The binder covers a surface of PqqD (coenzyme PQQ synthesis protein D, from Pseudonocardiaceae) made up of an exposed strand edge, a neighbouring acidic patch and a hydrophobic stretch where strand meets helices. The binder is an antibody Fv, with CDR-H3 along the strand, CDR-H2 against a helix and CDR-L1 at the acidic patch. All structures and binding effects here are inferred by computation, not observed.

Target sequence: MRVRASDISARTIGDETIVLSLSTSKYFTITGVGTRLFELLAEDRSLDDLVGAITSEYEIDADTARRDIEAFLGRLRDAELLH

Starting design: VH: EVQLVESGGGLVQPGGSLRLSCAASGFTISNYFMNWVRQAPGKGLEWVGEIGDKAYSGTTHYAESVKGRFTISRDDSKNSLYLQMNSLKTEDTAVYYCARLHRPILIEEREPDPEEPWGQGTTVTVSS VL: DIVMTQTPLSLSVTPGQPASISCKSSQSLLFSDSYSSLNWVLQKPGQSPQRLIYEASNRASGVPDRFSGSGSGTDFTLKISRVEAEDVGVYYCMQSYSLITFGQGTKLEIK

In silico complex, binder last:
């Protein structure tokens, strides 16, 4: 899984990432651990890779991290932001 | 125009059961976090529970006072939210509201004034 | 559980005078640098609750500009610059940072 390289523009300001979908002209705000997830998805990652990275960097159990990451990826997919 | 309409309130004895309904119009209910909030006579607002949107696979959370007795569910084909209340107590007597109350999530589409509608409420009286 | 504490619990205000309501949370409501998950809700007599303020300081659509919210983190304030008769009701702060919790409510009456 990877964020699309084309048709998006992203910029991080403080602890938030603002994403513009050039194909839909919609803006998205990414916050919390989502900013780190979006950064990791600049390269191809599995769900297990993402869960492992978040649980090693944040105080969160693996089951909670997996649920939040799955929801995040589903929202990225619905927004047409995944490759 | 977005609307929420509750129904199913009534008089029930302690230990009884009741099912509340909330019909949504003007939006697709499964795209949002949905909530039940209650208000006992002469008291303040008390959160009862939530059901998450499709991205959270409809995960539910409940206030400790109702956990194990109340169940929130959603029927996407009827665009409706439900509250199943079992083992009712006199302290469950209240007006029950459904509401679209948003809590922050890791990615959100920018929206300058997201709507958070409330229903008109339905009254539940638990009395012997 | 995040506890929300409102003060005062009751206000009696002469029409045209200002009013102020404080809300304190037991833990920070900052979700991001620009976002505190604190809302103000008004319940007018005989009506359903309605949102006044979201994200601590943003007025909901249709809310008069005499209402303003301020604060960040744990300390929040709702102000009414000039109270009118239609402003009577119970004002609740509501956190949406972790689940939902309400303050006790502040009843506003006209003197």
């Amino acid at each position: 899984m990877r964020v699309r390289a084309s048709d998006i523009s992203a910029r991080t300001i403080g602890d938030e990432t603002i994403v513009l979908s050039l194909s839909t002209s919609k803006y998205f705000t990414i916050t919390g651990v989502g900013t780190r997830l979006f950064e990791l998805l600049a390269e191809d990652r599995s769900l297990d890779d993402l869960v492992g990275a978040i649980t090693s960097e944040y105080e969160i159990d693996a089951d909670t991290a997996r649920r939040d990451i799955e929801a995040f990826l589903g929202r990225l997919r619905d927004a047409e932001l995944l490759h | 125009e977005v609307q929420l309409v509750e129904s199913g309130g009534g008089l029930v004895q302690p230990g009884g059961s009741l099912r509340l309904s909330c019909a949504a119009s003007g939006f697709t209910i499964s795209n949002y976090f949905m909530n039940w909030v209650r208000q006992a006579p002469g008291k303040g607002l008390e959160w009862v529970g939530e059901i998450g949107d499709k991205a959270y696979s409809g995960t539910t959370h409940y206030a400790e006072s109702v956990k194990g007795r109340f169940t929130i569910s959603r029927d996407d084909s009827k665009n409706s939210l439900y509250l199943q209340m079992n083992s009712l107590k006199t302290e469950d007597t209240a007006v029950y509201y459904c509401a679209r109350l948003h809590r922050p999530i890791l990615i959100e589409e920018r929206e300058p004034d997201p709507e958070e509608p409330w229903g008109q409420g339905t009254t539940v009286t638990v009395s012997s | 559980d995040i506890v929300m504490t409102q003060t005062p619990l009751s206000l009696s205000v002469t029409p045209g005078q200002p009013a102020s309501i404080s809300c304190k949370s037991s833990q920070s409501l900052l979700f991001s640098d620009s976002y505190s998950s604190l809302n103000w809700v008004l319940q007018k007599p005989g009506q359903s609750p309605q949102r006044l303020i979201y994200e601590a300081s943003n007025r909901a659509s249709g809310v008069p500009d005499r209402f303003s919210g301020s604060g960040s983190g744990t300390d929040f304030t709702l102000k009414i610059s000039r109270v009118e008769a239609e402003d009577v009701g119970v004002y609740y702060c509501m956190q949406s940072y972790s689940l939902i919790t309400f303050g006790q409510g502040t009843k506003l009456e006209i003197k």

Numbering runs sequentially along each chain, not by an antibody scheme, and residues without a heavy-chain or light-chain label belong to the target. Each mutant is ranked against the template, the best design up to that point.

Think of heavy-chain D53I as a predicted downgrade to binding. The template's aspartate forms a salt bridge with R75 on the target helix. Isoleucine has no charge to offer the arginine, which may be why the mutant cannot be placed on the target with confidence.

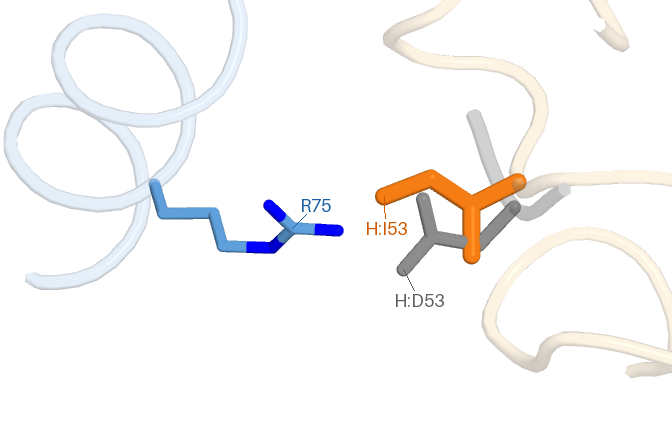
Heavy-chain D53I laid onto the template's pose near R75, with the old side chain in gray, the new one in orange and target residues in blue. The close-ups each come from a single predicted structure, whose polar contacts are dashed; the discussion ignores those that don't recur across predictions.

Looking at heavy-chain A55R, the computed binding verdict is unfavorable. Alanine rests against A71 and R75, whereas the arginine mutant has no reliable pose. A long, positive side chain probably sits badly next to the positive R75.

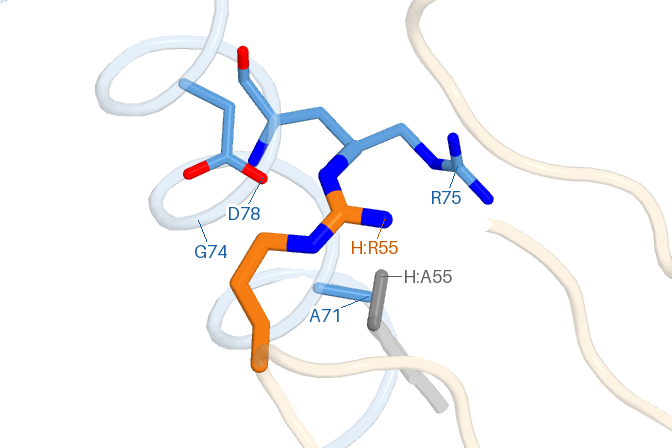
Heavy-chain A55R with target A71, G74, R75 and D78.

For heavy-chain Y56V, the modelled consequence is that binding worsens. Tyrosine hydrogen-bonds to D68 and lies against A71 and R75. The mutant's placement is uncertain, but valine lacks the hydroxyl and is likely too short to span that part of the helix.

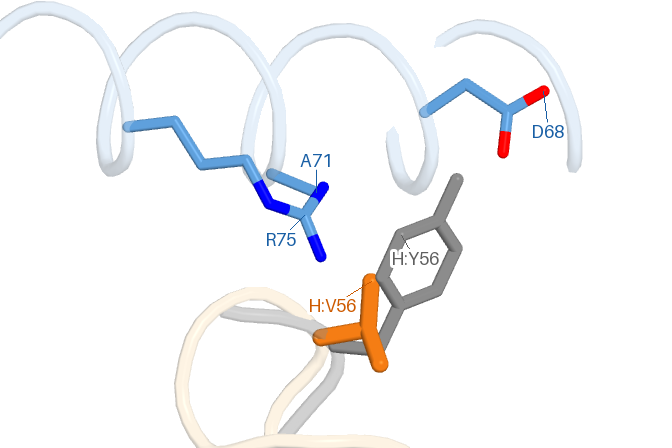
Heavy-chain Y56V on the template's pose, with target D68, A71 and R75.

Think of light-chain D33T as an expected upgrade to binding. Aspartate makes a backbone hydrogen bond to D15, but also brings its own negative charge close to that acid. Threonine keeps the backbone bond and adds one from its side chain, so a repulsion appears to give way to an attraction. This mutant becomes the template.

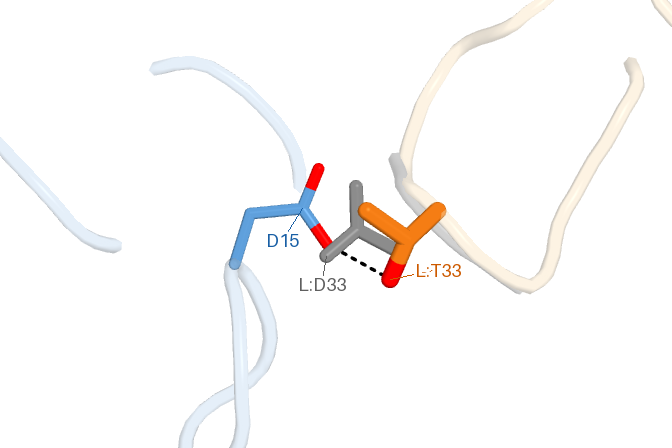
Light-chain D33T beside target D15, with the old binder laid onto the new pose.

Looking at heavy-chain I107D, the predicted verdict is strongly unfavorable. Isoleucine nestles among F28, I30, F72, R75 and L76, a largely hydrophobic pocket between strand and helix. With aspartate, no dependable pose emerges, plausibly because burying a carboxylate there strips it of water at great cost.

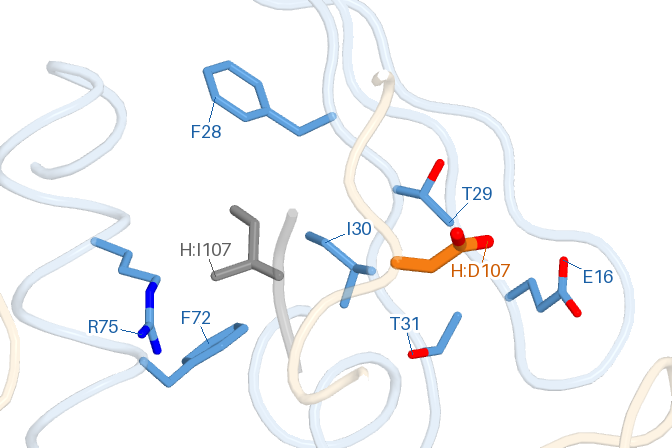
Heavy-chain I107D on the template's pose, with target residues including F28, I30, F72 and R75.

With heavy-chain E109I, computed binding worsens sharply. Glutamate lies against K26 and F28, and the mutant finds no convincing position. An unbranched acid may suit the neighbourhood of the lysine, but no salt bridge is modelled, and the contacts do not explain so large a loss.

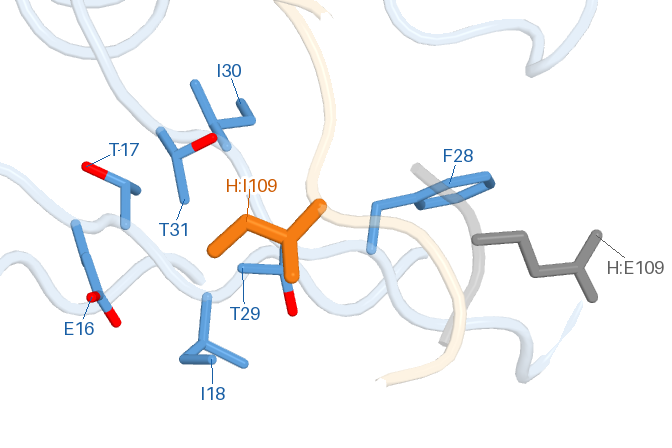
Heavy-chain E109I on the template's pose, with target residues including I18, F28 and T29.

Think of light-chain S32G as a major downgrade to predicted binding. Serine both touches E16 and hydrogen-bonds to it. Glycine removes the hydroxyl and may also loosen CDR-L1, and either effect could explain why the mutant lacks a well-defined pose.

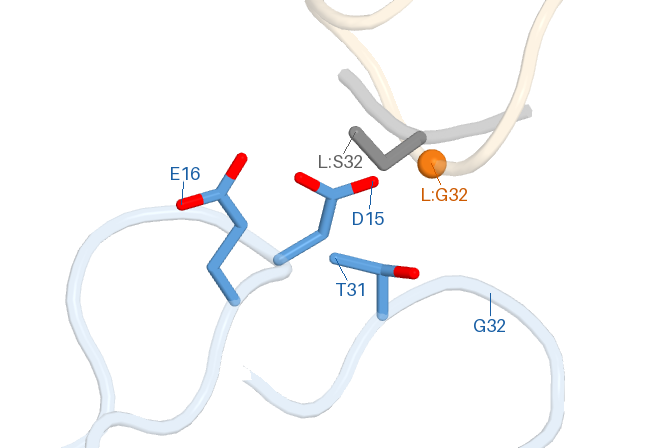
Light-chain S32G with target D15, E16, T31 and G32.

Looking at heavy-chain L106T, the modelled verdict is heavily unfavorable. Leucine pairs its backbone with that of T31 while its side chain fits against V33, G34 and F72. The mutant cannot be positioned reliably. Threonine, shorter and more polar, is presumably a poor cover for this nonpolar patch.

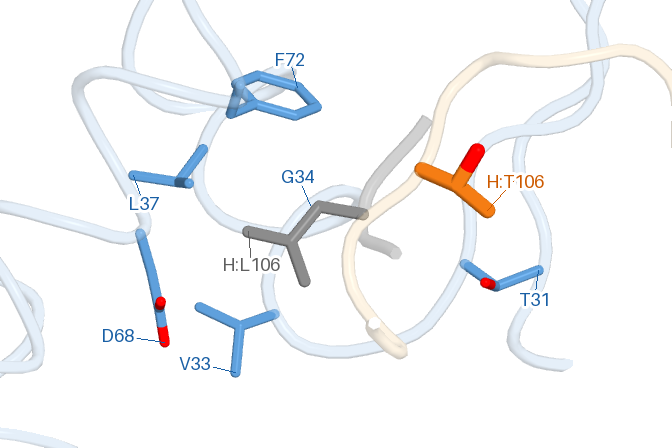
Heavy-chain L106T with target residues including T31, V33, G34 and F72.

For heavy-chain A55H, the predicted consequence is that binding improves greatly. In the current template, alanine touches only R75. Histidine reaches across A71, G74 and R75 and hydrogen-bonds to D78. Since arginine fares poorly here, the gain seems to need a compact ring that can hydrogen-bond without a fixed positive charge. The edit joins light-chain D33T in the template.

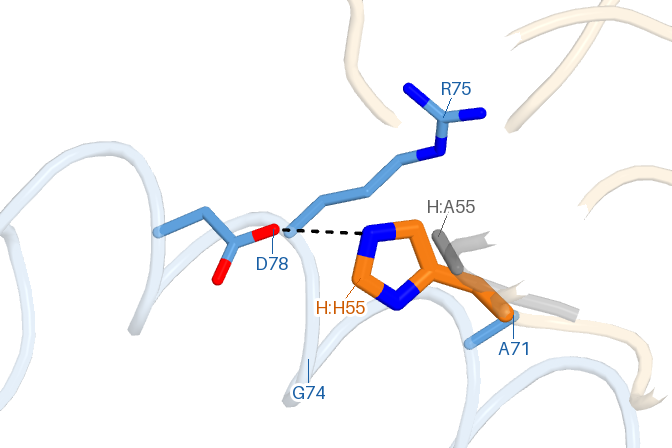
Heavy-chain A55H with target A71, G74, R75 and D78.

Think of heavy-chain D53Y as a computed downgrade to binding. Tyrosine still leans on R75, but the salt bridge is gone. Heavy-chain H55 gains a hydrogen bond to the G74 backbone while losing its contact with R75, and light-chain F31 comes away from T31. As with isoleucine, neutral bulk seems no substitute for the charge pair.

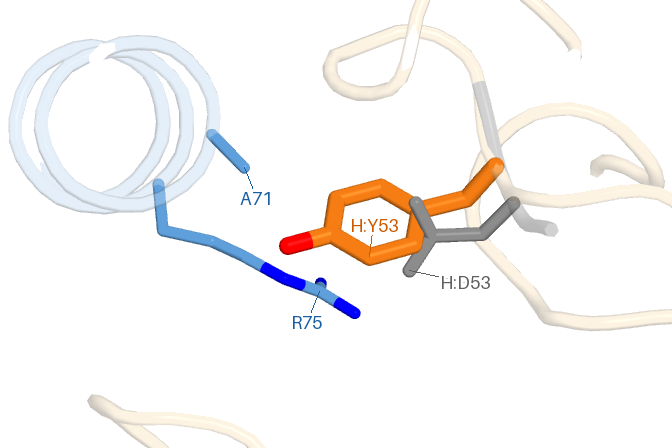
Heavy-chain D53Y with target A71 and R75.

Looking at heavy-chain K54Y, the expected binding verdict is neutral. Lysine only grazes D78, while tyrosine hydrogen-bonds to it. The new bond brings no clear benefit, perhaps because heavy-chain H55 already engages D78, and the template keeps its lysine.

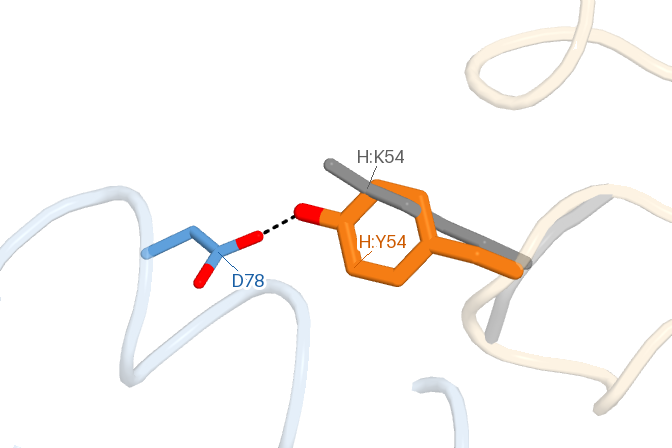
Heavy-chain K54Y beside target D78.

With heavy-chain I107N, modelled binding worsens greatly. Isoleucine's fit among F28, I30, F72, R75 and L76 gives way to an uncertain pose. Asparagine is neutral yet suffers as aspartate does, suggesting that the pocket disfavors small polar side chains whether or not they are charged.

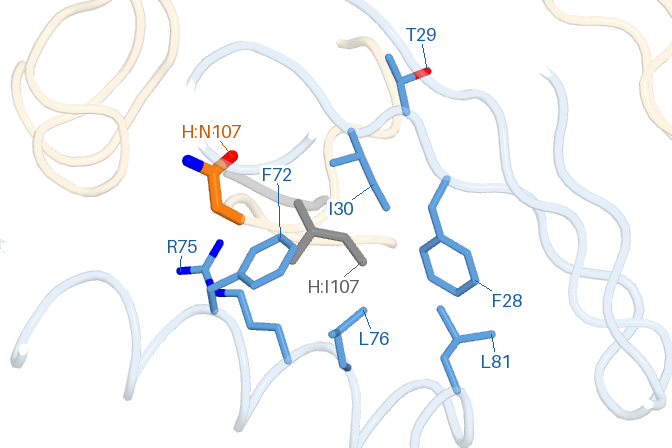
Heavy-chain I107N with target residues including F28, I30, F72, R75 and L76.

Think of light-chain Y35R as a predicted upgrade to binding. Tyrosine has no consistent contact with the target, whereas arginine forms a salt bridge with E16. Light-chain S34 gives up its hydrogen bond to E16, and heavy-chain Y56 gains packing against D68. The new charge pair apparently outweighs the lost bond, and the edit is carried into the template.

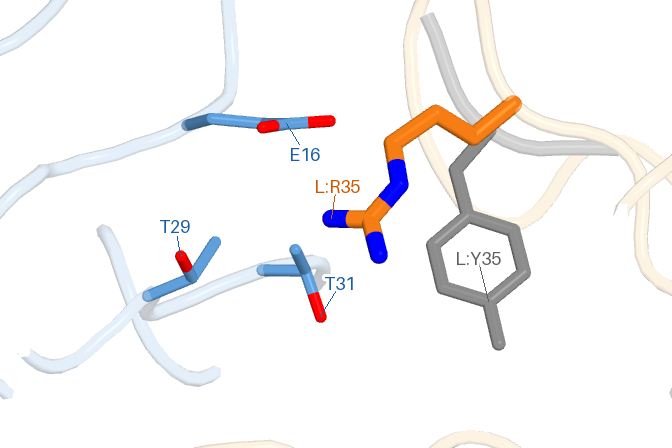
Light-chain Y35R with target E16, T29 and T31.

Looking at heavy-chain I105V, the computed verdict is neutral. Both side chains rest on R75, although valine lacks isoleucine's backbone hydrogen bond to T31. Neither that bond nor the extra carbon seems to matter much. The template retains isoleucine.

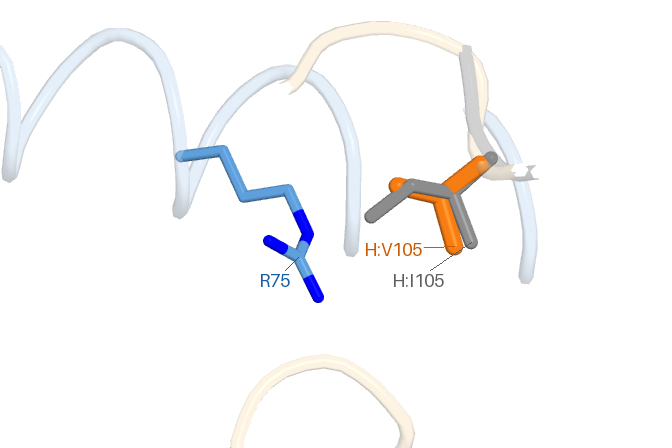
Heavy-chain I105V beside target R75.

For heavy-chain L106P, the expected consequence is that binding worsens. Proline preserves the backbone pairing with T31 and the contacts with V33 and F72, but not those that leucine makes with G34 and D68 in this template. Heavy-chain I105 also loses its backbone bond to T31, while heavy-chain T59 comes to touch R67. Taken with threonine, this suggests that the patch rewards leucine's reach.

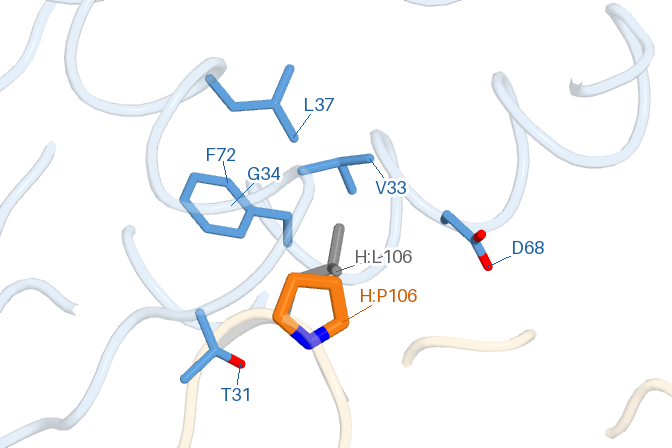
Heavy-chain L106P with target residues including T31, V33, G34, D68 and F72.

Think of heavy-chain I107L as a neutral edit for predicted binding. Leucine meets F28, I30, F72, R75 and L76 just as isoleucine does. Set beside aspartate and asparagine, it implies that hydrophobic bulk matters more than the position of the branch. The template is unchanged.

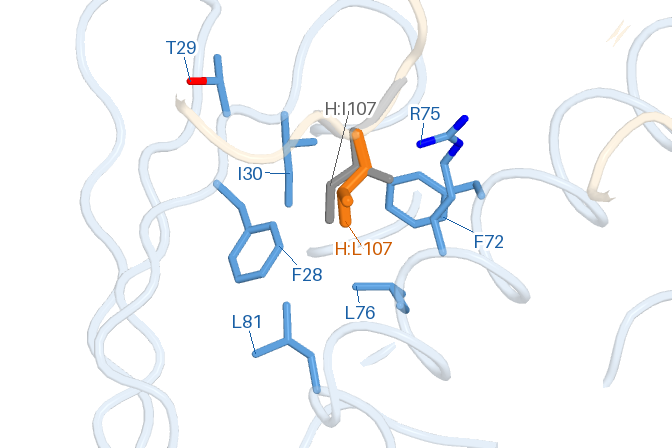
Heavy-chain I107L with target residues including F28, I30, F72, R75 and L76.

Looking at heavy-chain D53K, the modelled verdict is strongly unfavorable. Lysine puts a positive charge where aspartate pairs with R75, and no trustworthy pose remains. Repulsion on top of the missing salt bridge would explain why this edit costs more than isoleucine or tyrosine does.

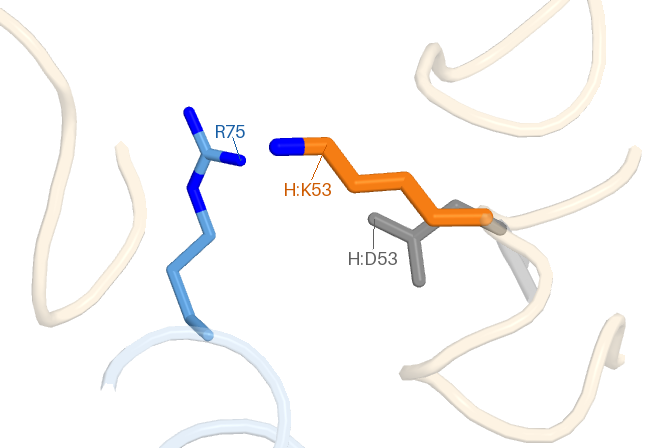
Heavy-chain D53K beside target R75.

With heavy-chain Y56F, predicted binding worsens. In this template, tyrosine lies against R67, D68 and A71 and hydrogen-bonds to D68. Phenylalanine keeps that packing and also touches R75, but cannot make the bond. The hydroxyl, which valine lacks too, therefore seems to count.

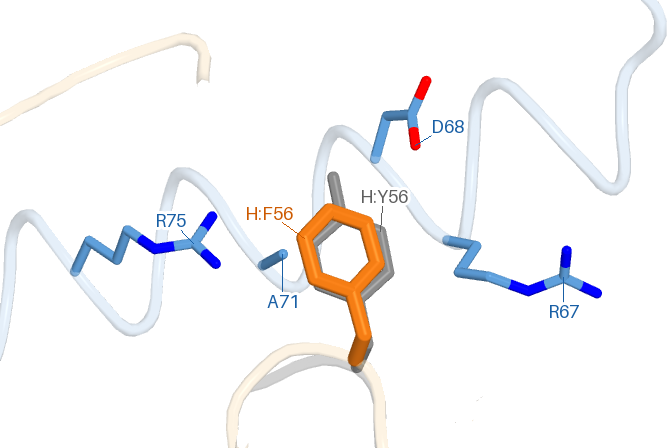
Heavy-chain Y56F with target R67, D68, A71 and R75.

The best design of the series is heavy-chain A55H + light-chain D33T + light-chain Y35R. Its predicted binding is far better than that of the start, and its interface is modelled with confidence.

Final design: VH: EVQLVESGGGLVQPGGSLRLSCAASGFTISNYFMNWVRQAPGKGLEWVGEIGDKHYSGTTHYAESVKGRFTISRDDSKNSLYLQMNSLKTEDTAVYYCARLHRPILIEEREPDPEEPWGQGTTVTVSS VL: DIVMTQTPLSLSVTPGQPASISCKSSQSLLFSTSRSSLNWVLQKPGQSPQRLIYEASNRASGVPDRFSGSGSGTDFTLKISRVEAEDVGVYYCMQSYSLITFGQGTKLEIK

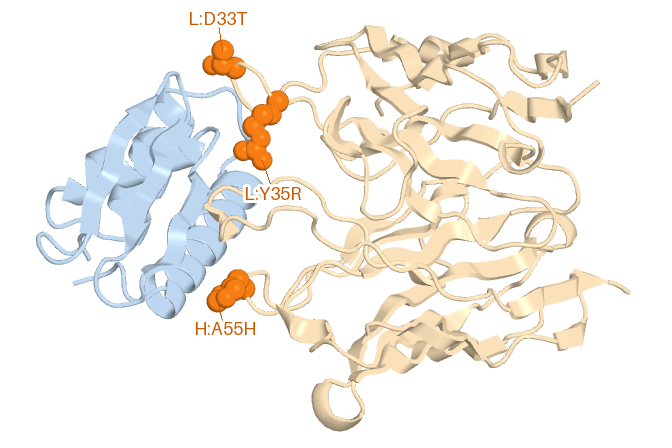
The final complex, with the target in pale blue, the binder in pale orange and side chains that differ from the start as orange spheres.

The predictions favor a binder whose CDR-H3 pairs backbone to backbone with Y27, T29 and T31 and sets aliphatic side chains into the adjoining hydrophobic surface. That means leucine at heavy-chain 106 and isoleucine or leucine at heavy-chain 107. Glutamate is preferred to isoleucine at heavy-chain 109, for unclear reasons. Heavy-chain 105 accepts isoleucine or valine.

Along the helix, they favor aspartate at heavy-chain 53 for R75, histidine at heavy-chain 55 to cover the surface and reach D78, and tyrosine at heavy-chain 56 for D68, while heavy-chain 54 takes lysine or tyrosine. At the acidic patch of D15 and E16, they favor hydroxyls and positive charge: serine at light-chain 32, threonine at light-chain 33 and arginine at light-chain 35. They count against like charges near R75 or D15, small polar side chains on the hydrophobic surface, proline at heavy-chain 106, and removal of the hydroxyl from heavy-chain Y56 or light-chain S32.